User: The target is a bacterial histidine kinase: MDPERKGGRYDRVAQQLRELFVSTRDPMARMATAAALLHAKMTGFFWTGWYLLNDGELTVGPYQGSLACLVLPAHQGVCWAGIDRGEAVIVPDVHVFPGHIACDSHSCSEIVVPLRDGSGAVVGVLDVDSERTAHFDEADREGLEAVAALIYS
The starting design is a 64-residue minibinder: PSGLLSPEQNAERKKRAEKLLDEWVASGDKKGPIPETLAVILEMNPDDFPEAYKRYQEYLAANQ

Co-folded model of the target and the binder:
């Protein structure tokens, strides 16, 4: 997809979410809605969802796509890299990433962005998988970070 | 999200990562910035790639 058209789609998604989120501040409802809208509107999103920190464990939150792992082993894989670094992580090819956990063997590339609560603490990640290698770029990083910033806003 | 890897699958991914890391180490000063994926691999797995991790620490110090 053209990077400028991709950025425009993210802007429209974020604006629609801001409008919908007027009706509730509940982060679970917001996460579920954001995952559904992203998954429906963005091209190449094979799996779209949240992983949430609960007492040092990273467990699946709301998501769209095929069945996900319920718990991700600590400090392994792309999601935990996003948690531990406190930064977005773009992985062009998951097959070279040690400790990467694949619930679905069709995943080829992945992006995670941190989910921060109102204090700024990392409390989880937004995680997106694609069946295409090198699917995600800086436009996705920016767009997904903007969406993640809405959850506790 | 990714599922659980068998020990054999994870060993194969470590071997692929090691090959890319060896290529980056061998490049010396001839290449630009470290690819982000390799940097993340090293930060998450320093004990698995000790020579590449040492080179990475030197790279970070030189590129501040």
């Amino acid at each position: 997809m053209d990077p400028e058209r991709k950025g425009g789609r993210y802007d429209r998604v974020a604006q629609q979410l801001r409008e919908l989120f007027v009706s509730t501040r509940d982060p679970m409802a917001r996460m579920a809605t954001a995952a559904a809208l992203l998954h429906a509107k963005m091209t190449g999103f094979f799996w779209t969802g949240w992983y949430l920190l609960n007492d040092g464990e990273l467990t699946v939150g709301p998501y769209q796509g095929s069945l996900a792992c319920l718990v991700l082993p600590a400090h392994q894989g792309v999601c935990w890299a996003g948690i531990d670094r406190g930064e977005a992580v773009i992985v062009p090819d998951v097959h070279v990433f040690p400790g990467h956990i694949a619930c679905d063997s069709h995943s080829c590339s992945e992006i995670v962005v941190p989910l921060r609560d109102g204090s700024g603490a990392v409390v989880g990640v937004l995680d997106v998988d694609s069946e295409r290698t090198a699917h995600f770029d800086e436009a996705d990083r920016e767009g997904l970070e903007a969406v993640a910033a809405l959850i506790y806003s | 999200p990714s599922g659980l890897l068998s020990p054999e699958q994870n060993a194969e991914r470590k071997k692929r990562a090691e090959k890319l890391l060896d290529e980056w180490v061998a490049s010396g000063d001839k290449k630009g910035p470290i690819p982000e994926t390799l940097a993340v691999i090293l930060e998450m797995n320093p004990d698995d790639f000790p020579e590449a991790y040492k080179r990475y620490q030197e790279y970070l110090a030189a590129n501040q």
Where does it sit on the target?

Model: Two binder helices cover the target's V94 to A102 stretch, a short helical segment followed by a loop. Binder K14, A17, I41 and F49 surround target P98, while binder R13, V40 and I41 touch target F97. The binder's N-terminal tail runs along target H100 to A102, and its E36 and E43 form salt bridges with target R141 and R85. All structures and binding effects here are computed, not measured.

User: Take that design as the baseline, to be replaced whenever a step improves on it. Is the binder mutation R13H tolerated without loss of affinity?

Model: Yes, predicted affinity is about unchanged. In the first helix, arginine hydrogen-bonds to the backbone of target V94 and rests against H95 and F97. Histidine keeps the H95 contact and bonds to the F97 backbone instead, which may be an even trade. The baseline stays.

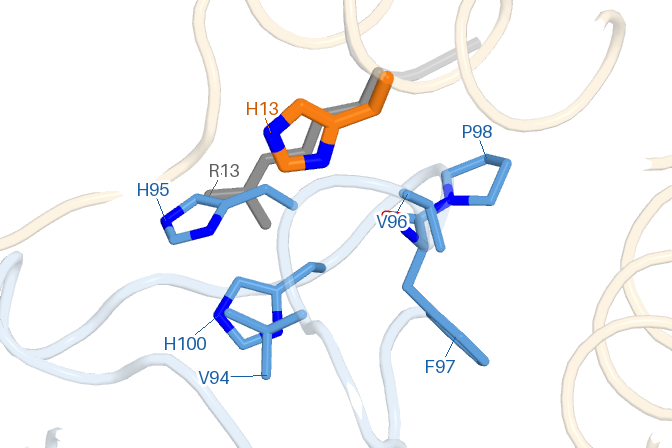
R13H beside target V94, H95 and F97, with the old side chain gray, the new one orange and target residues blue. In every panel, a dashed line is a polar contact in that particular model; a bond that most other predictions lack is treated as absent in the text.

User: Tell me whether S2Q with G3A affects binding.

Model: It doesn't appear to in the prediction, so neither is kept. Binder Q2 gives up serine's hydrogen bond to the target I101 backbone but lies against G77 and I101. Binder A3 loses glycine's backbone bond to target A102, and the E36 salt bridge goes too. The contacts don't explain why these losses cost so little.

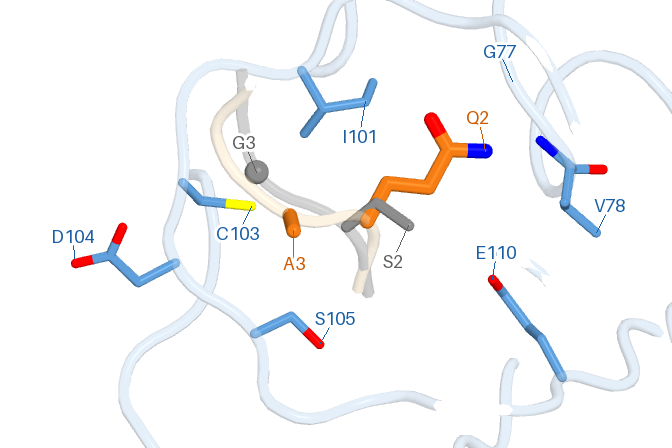
S2Q and G3A near target G77, I101 and C103.

User: Does R13F with R16Q reduce affinity?

Model: Yes, predicted affinity falls sharply, and the pair is dropped. The two arginines cover target V94 to F97, and a phenylalanine side chain cannot replace the hydrogen bond to V94. That may contribute, but the variant cannot be placed reliably, and neither mutation can be blamed alone.

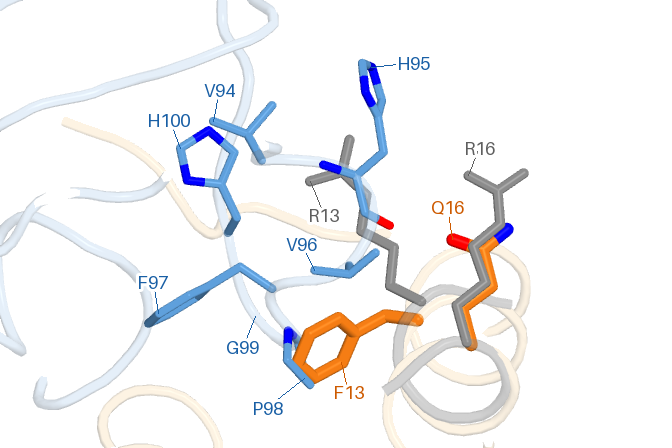
R13F and R16Q, laid onto the earlier design's pose, near target V94 to F97.

User: Claim: N10Y with E36A makes a better binder than the baseline. Agree or disagree?

Model: Disagree; it is predicted to bind far worse, so the baseline holds. Binder N10 hydrogen-bonds to the target G99 backbone, and binder E36 pairs with target R141. Disturbing two polar anchors at once could explain the drop, though the variant's position on the target is uncertain.

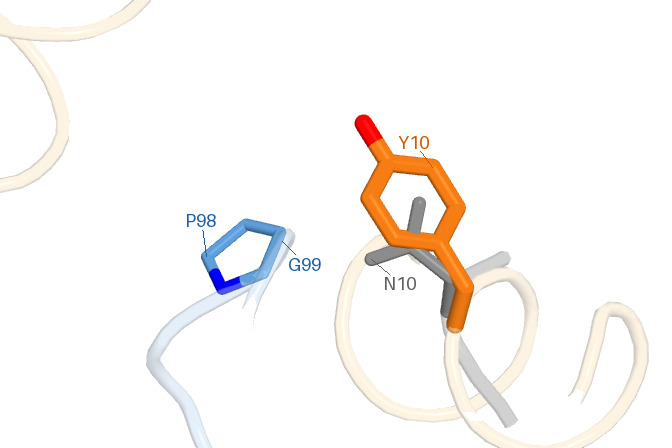
N10Y beside target P98 and G99.

User: Is S2Q alone bad news for binding?

Model: No, it is predicted to be neither good nor bad, and it isn't adopted. Serine's bond to the target I101 backbone disappears, and glutamine only grazes target C69 and A102 to D104. That bond therefore seems dispensable.

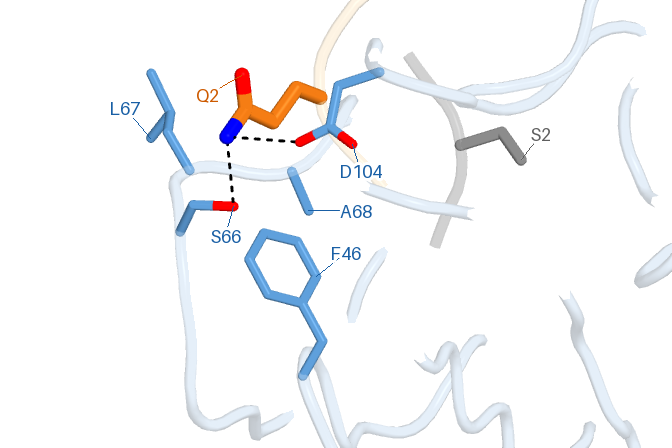
S2Q, with the old binder laid onto the new pose, near target L67, A68 and D104.

User: Can the binder take E36L without losing affinity?

Model: No, predicted affinity drops, so E36 stays. This glutamate on the second helix sits close to the target's like-charged E138, but also bridges to R141. Leucine can make neither interaction, which suggests the attraction outweighs the repulsion. There is no dependable pose to confirm that.

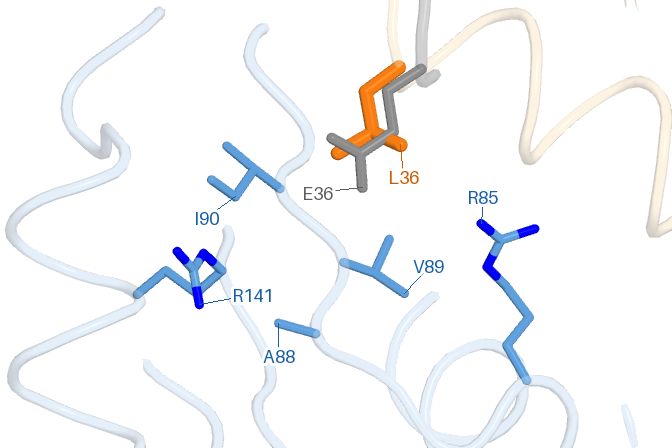
E36L near target R85, I90 and R141.

User: Tell me whether S2Q with M44Q changes binding.

Model: It seems to: predicted binding improves, and both mutations enter the baseline. At the end of the second helix, methionine lies against target H75, W80, A81 and D84. Glutamine there touches target Q76 and hydrogen-bonds to the G77 backbone, while binder Q2 makes only glancing contacts. Since S2Q alone is neutral, M44Q probably drives the gain, perhaps by giving the target's loop backbone a polar partner.

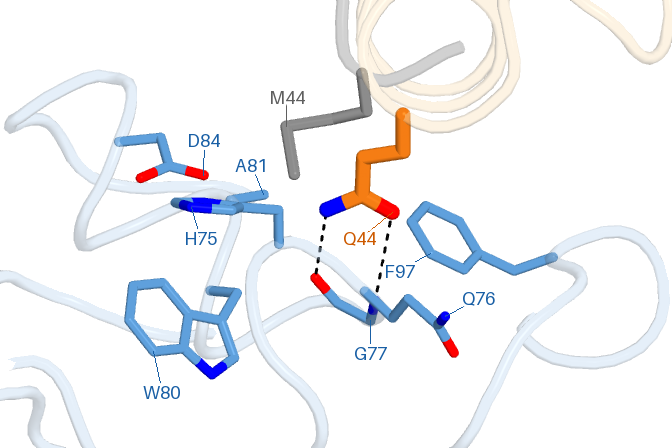
M44Q among target H75, Q76, G77 and W80.

User: Does P1G reduce affinity?

Model: No, modelled affinity seems steady, and the baseline keeps P1. The terminal proline now rests on target C103, whereas glycine just brushes target W47. Chain ends are often mobile, so this contact may be worth little.

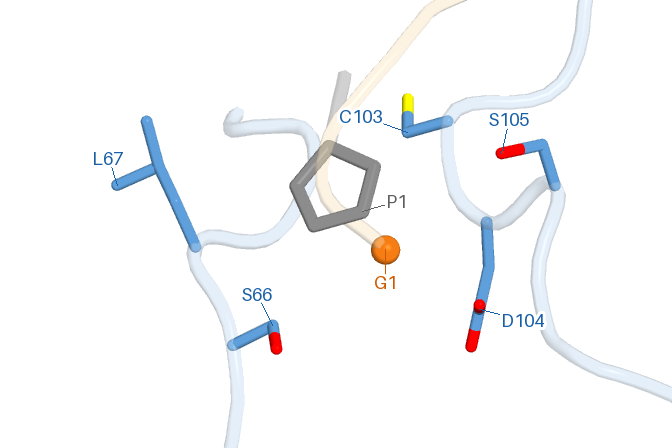
P1G near target S66, L67 and C103.

User: Claim: R13H improves on the current baseline. Agree or disagree?

Model: Agree, it is predicted to bind better and is carried forward. Histidine again swaps arginine's bond to the target V94 backbone for one to F97, but this time stays packed against both H95 and F97. Binder Q2 also gains contact with target C69 and a bond to the L70 backbone, and binder R16 reaches target H95. The same mutation is neutral in the starting design, so its value apparently depends on the rest of the binder.

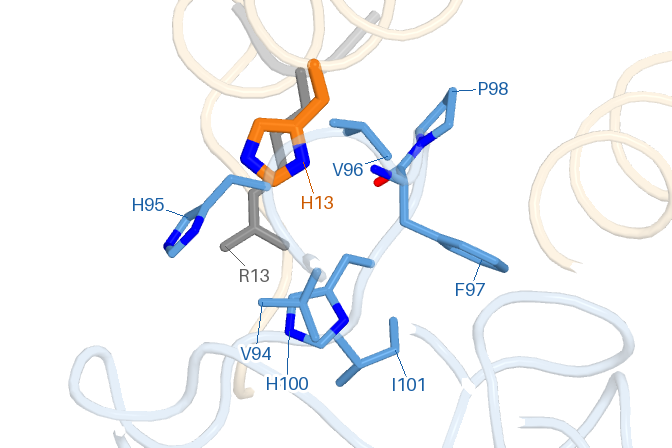
R13H beside target V94, H95, F97 and P98.

User: Is Q44F bad news for binding?

Model: Yes, predicted binding is much weaker, so Q44 stays. Phenylalanine lies on target W80, A81 and D84, much as methionine does, and gives up the G77 backbone bond along with the Q76 and F97 contacts. Both hydrophobic residues trail glutamine, suggesting that this spot rewards a hydrogen bond more than nonpolar bulk.

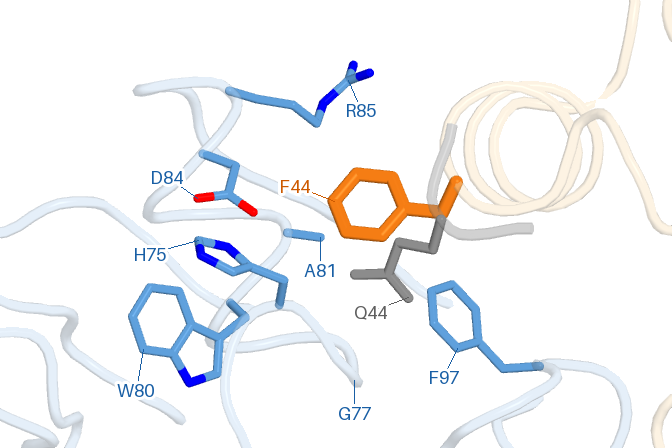
Q44F among target G77, W80, A81 and D84.

User: Is G3I with F49L tolerated?

Model: No, much of the predicted affinity is lost, and both are discarded. Binder I3 keeps the backbone bond to target A102 and adds contacts with C103 and D104. Binder L49, however, lacks phenylalanine's hold on target P98, and binder A17 and R16 come away from target P98 and V96. Looser packing around the proline is a plausible cause, though the two mutations aren't separated.

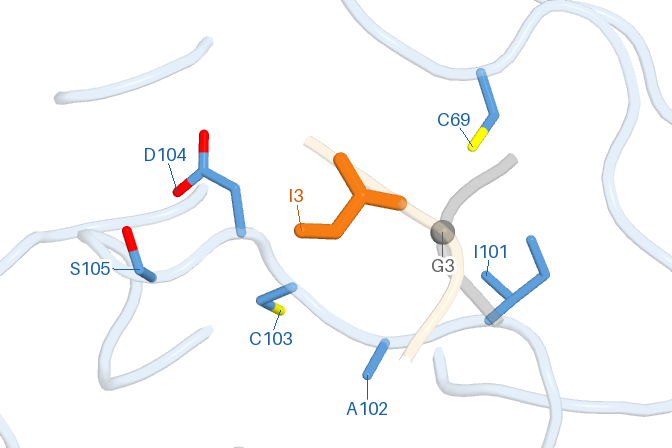
G3I beside target A102, C103 and D104.

User: Tell me whether A39Q with N45V affects binding.

Model: It seems to: predicted binding weakens greatly, so neither is kept. Binder position 39 hardly reaches target R85 with either residue. Valine at 45 sits more closely on target P98 than asparagine does, while binder Q2 loses target C69 and L70. These shifts don't clearly account for so large a drop or show which mutation causes it.

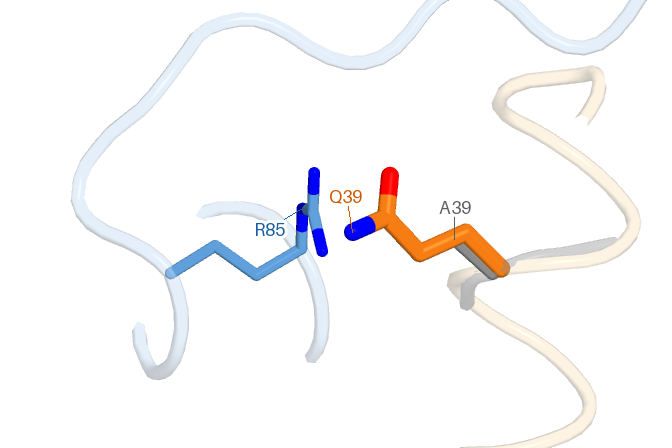
A39Q near target R85.

User: Does N10H lower affinity?

Model: Yes, computed affinity falls steeply, and N10 stays. Asparagine's hydrogen bond to the target G99 backbone is lost, and histidine only skims P98. Binder Q2 also lets go of target C69 and L70. Histidine can form hydrogen bonds, but its ring probably lacks the geometry that the small amide offers here.

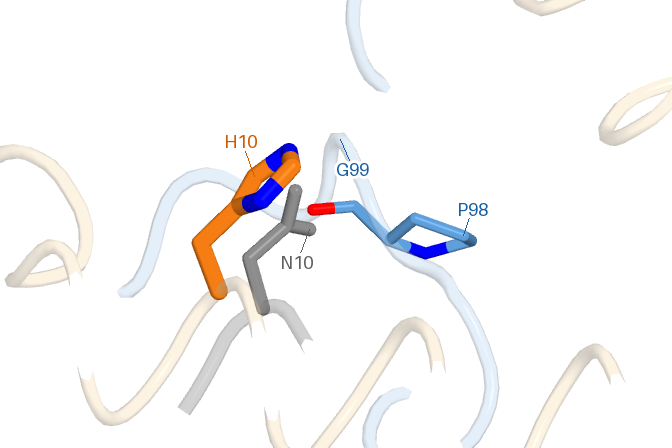
N10H beside target P98 and G99.

User: Claim: the T37L variant binds better than the baseline. Agree or disagree?

Model: Agree, it is expected to bind better and becomes the baseline. Threonine, on the second helix, makes only faint contact with a largely nonpolar target patch that includes V91, P92, V96 and F97. Leucine settles against V91 and F97, and binder V40 regains target V89. The longer hydrophobic side chain probably fills space that threonine leaves open.

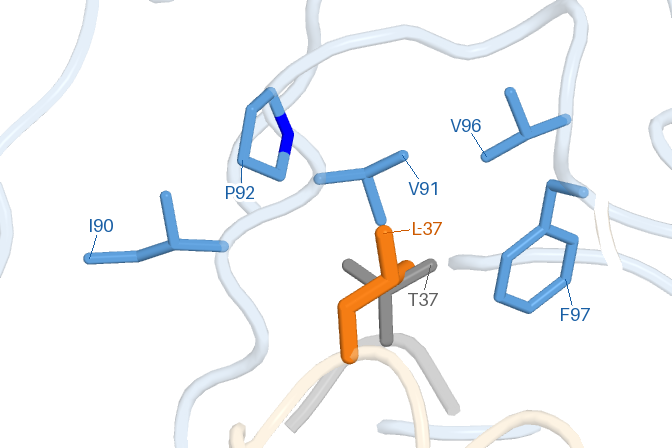
T37L facing target V91, P92, V96 and F97.

User: Is E18Q bad for binding?

Model: No, the prediction is about the same, and the baseline is unchanged. Neither residue at this first-helix position makes lasting contact with the target, which may be why removing the charge matters little.

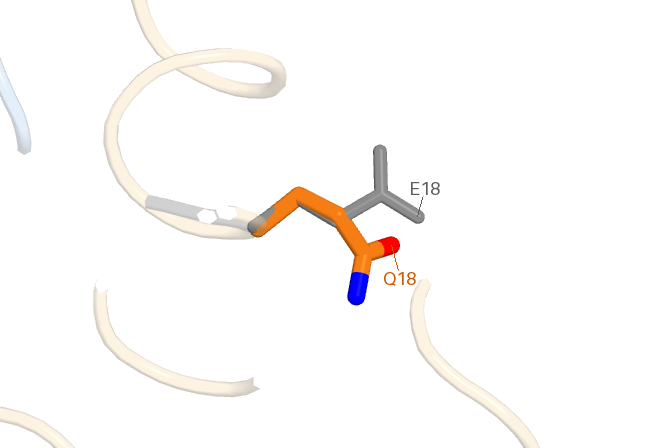
E18Q, with no target residue close enough to be drawn.

User: Is N45T tolerated without loss of affinity?

Model: No, predicted affinity declines, and the mutation is dropped. In the loop after the second helix, threonine scarcely touches target P98, just like asparagine. Next door, though, binder Q44 loses its bond to target G77 and its contact with F97. The branched side chain may be unsettling its neighbour.

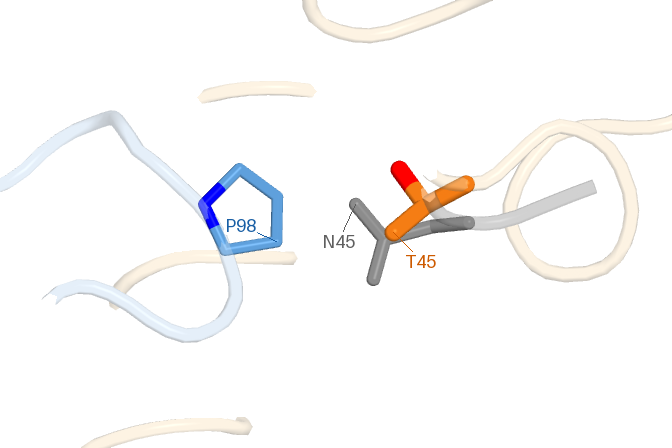
N45T near target P98.

User: Tell me whether E18Q with N45H makes a difference.

Model: It seems to: modelled binding improves, and both join the baseline. Where asparagine only grazes target P98, histidine packs against it and hydrogen-bonds to its backbone. Binder Q18 still has no stable contact, and E18Q alone is neutral, so N45H is the likely source. Its ring offers both a flat surface for the proline and a donor for the carbonyl.

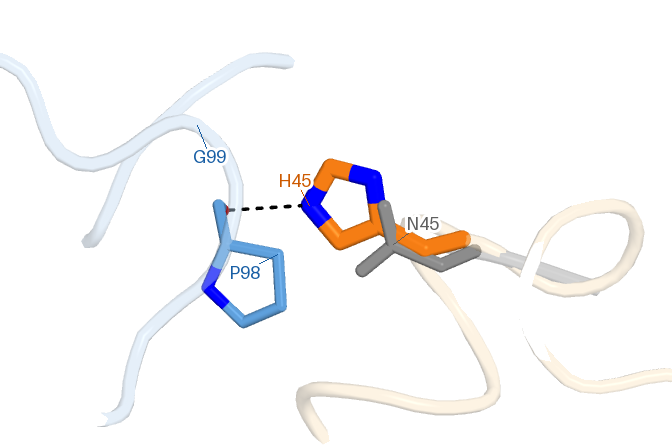
N45H beside target P98 and G99.

User: Does L5Q reduce affinity?

Model: Yes, predicted affinity drops a long way, so L5 stays. Leucine rests on target H100, whereas glutamine shifts to G99 and bonds to its backbone. Meanwhile binder Q2, G3 and H13 lose their bonds to the backbones of target L70, A102 and V94. Leucine seems to hold the tail in place, and the new bond apparently cannot compensate.

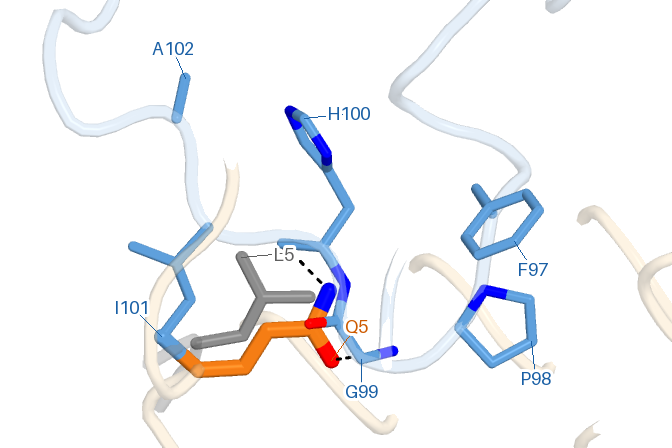
L5Q near target G99, H100 and A102.

User: Claim: V40E with E43Y beats the baseline. Agree or disagree?

Model: Disagree; it is predicted to bind far worse, and the baseline stands. Binder E40 takes over the salt bridge to target R85 from E43 but lacks valine's contact with target V89, while binder Y43 hardly reaches target D84. Placing a charge against the target's nonpolar F97 may be costly, although either mutation could be responsible.

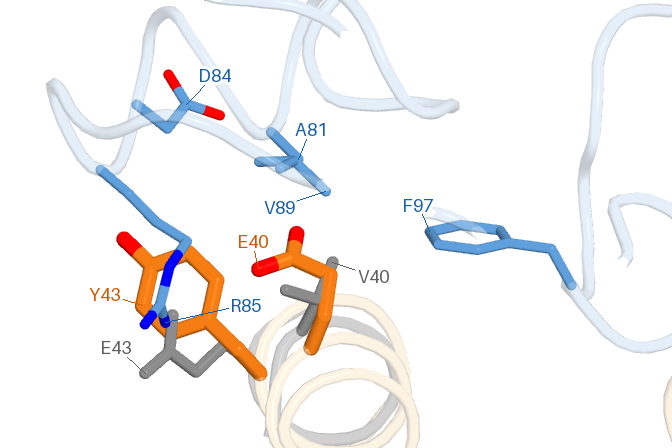
V40E and E43Y near target D84, R85, V89 and F97.

User: Which design is best overall, and what does this target want from a binder?

Model: The best carries S2Q, R13H, E18Q, T37L, M44Q and N45H. It has a confidently modelled interface and is predicted to bind far better than the start.

Its sequence is: PQGLLSPEQNAEHKKRAQKLLDEWVASGDKKGPIPELLAVILEQHPDDFPEAYKRYQEYLAANQ

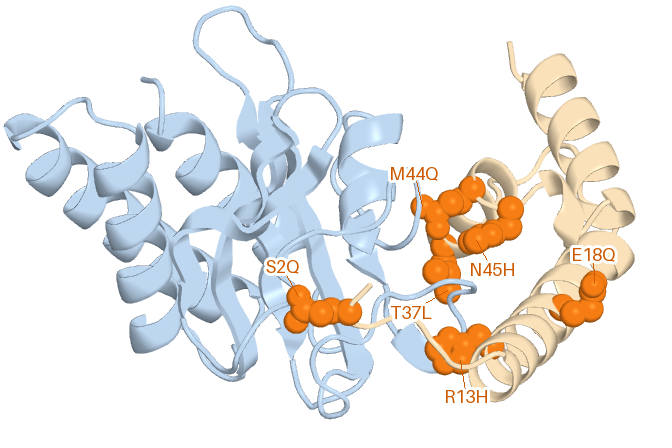
The whole final complex, with the target pale blue, the binder pale orange and side chains that differ from the start as orange spheres.

The predictions favor close packing around target V96, F97 and P98. Binder A17, L20, V40, I41 and F49 supply nonpolar surface, helped by K14 and R16. Leucine at binder position 37 extends that surface to target V91, and leucine at 5 holds the tail against target H100.

Around this core, they favor polar side chains that reach the target's backbone: binder N10 to target G99, H13 to V94 and F97, Q44 to G77, and H45 to P98. Binder glutamates at 36 and 43 meet target R141 and R85, with more direct support for E36. Binder positions 1, 2 and 18 accept the substitutions tried.

They disfavor hydrophobic residues at binder position 44, rings in place of N10, loss of the charge at 36, glutamine at 5 and threonine at 45. Shrinking F49 or putting a charge at 40 also looks risky, though that evidence comes only from paired mutations.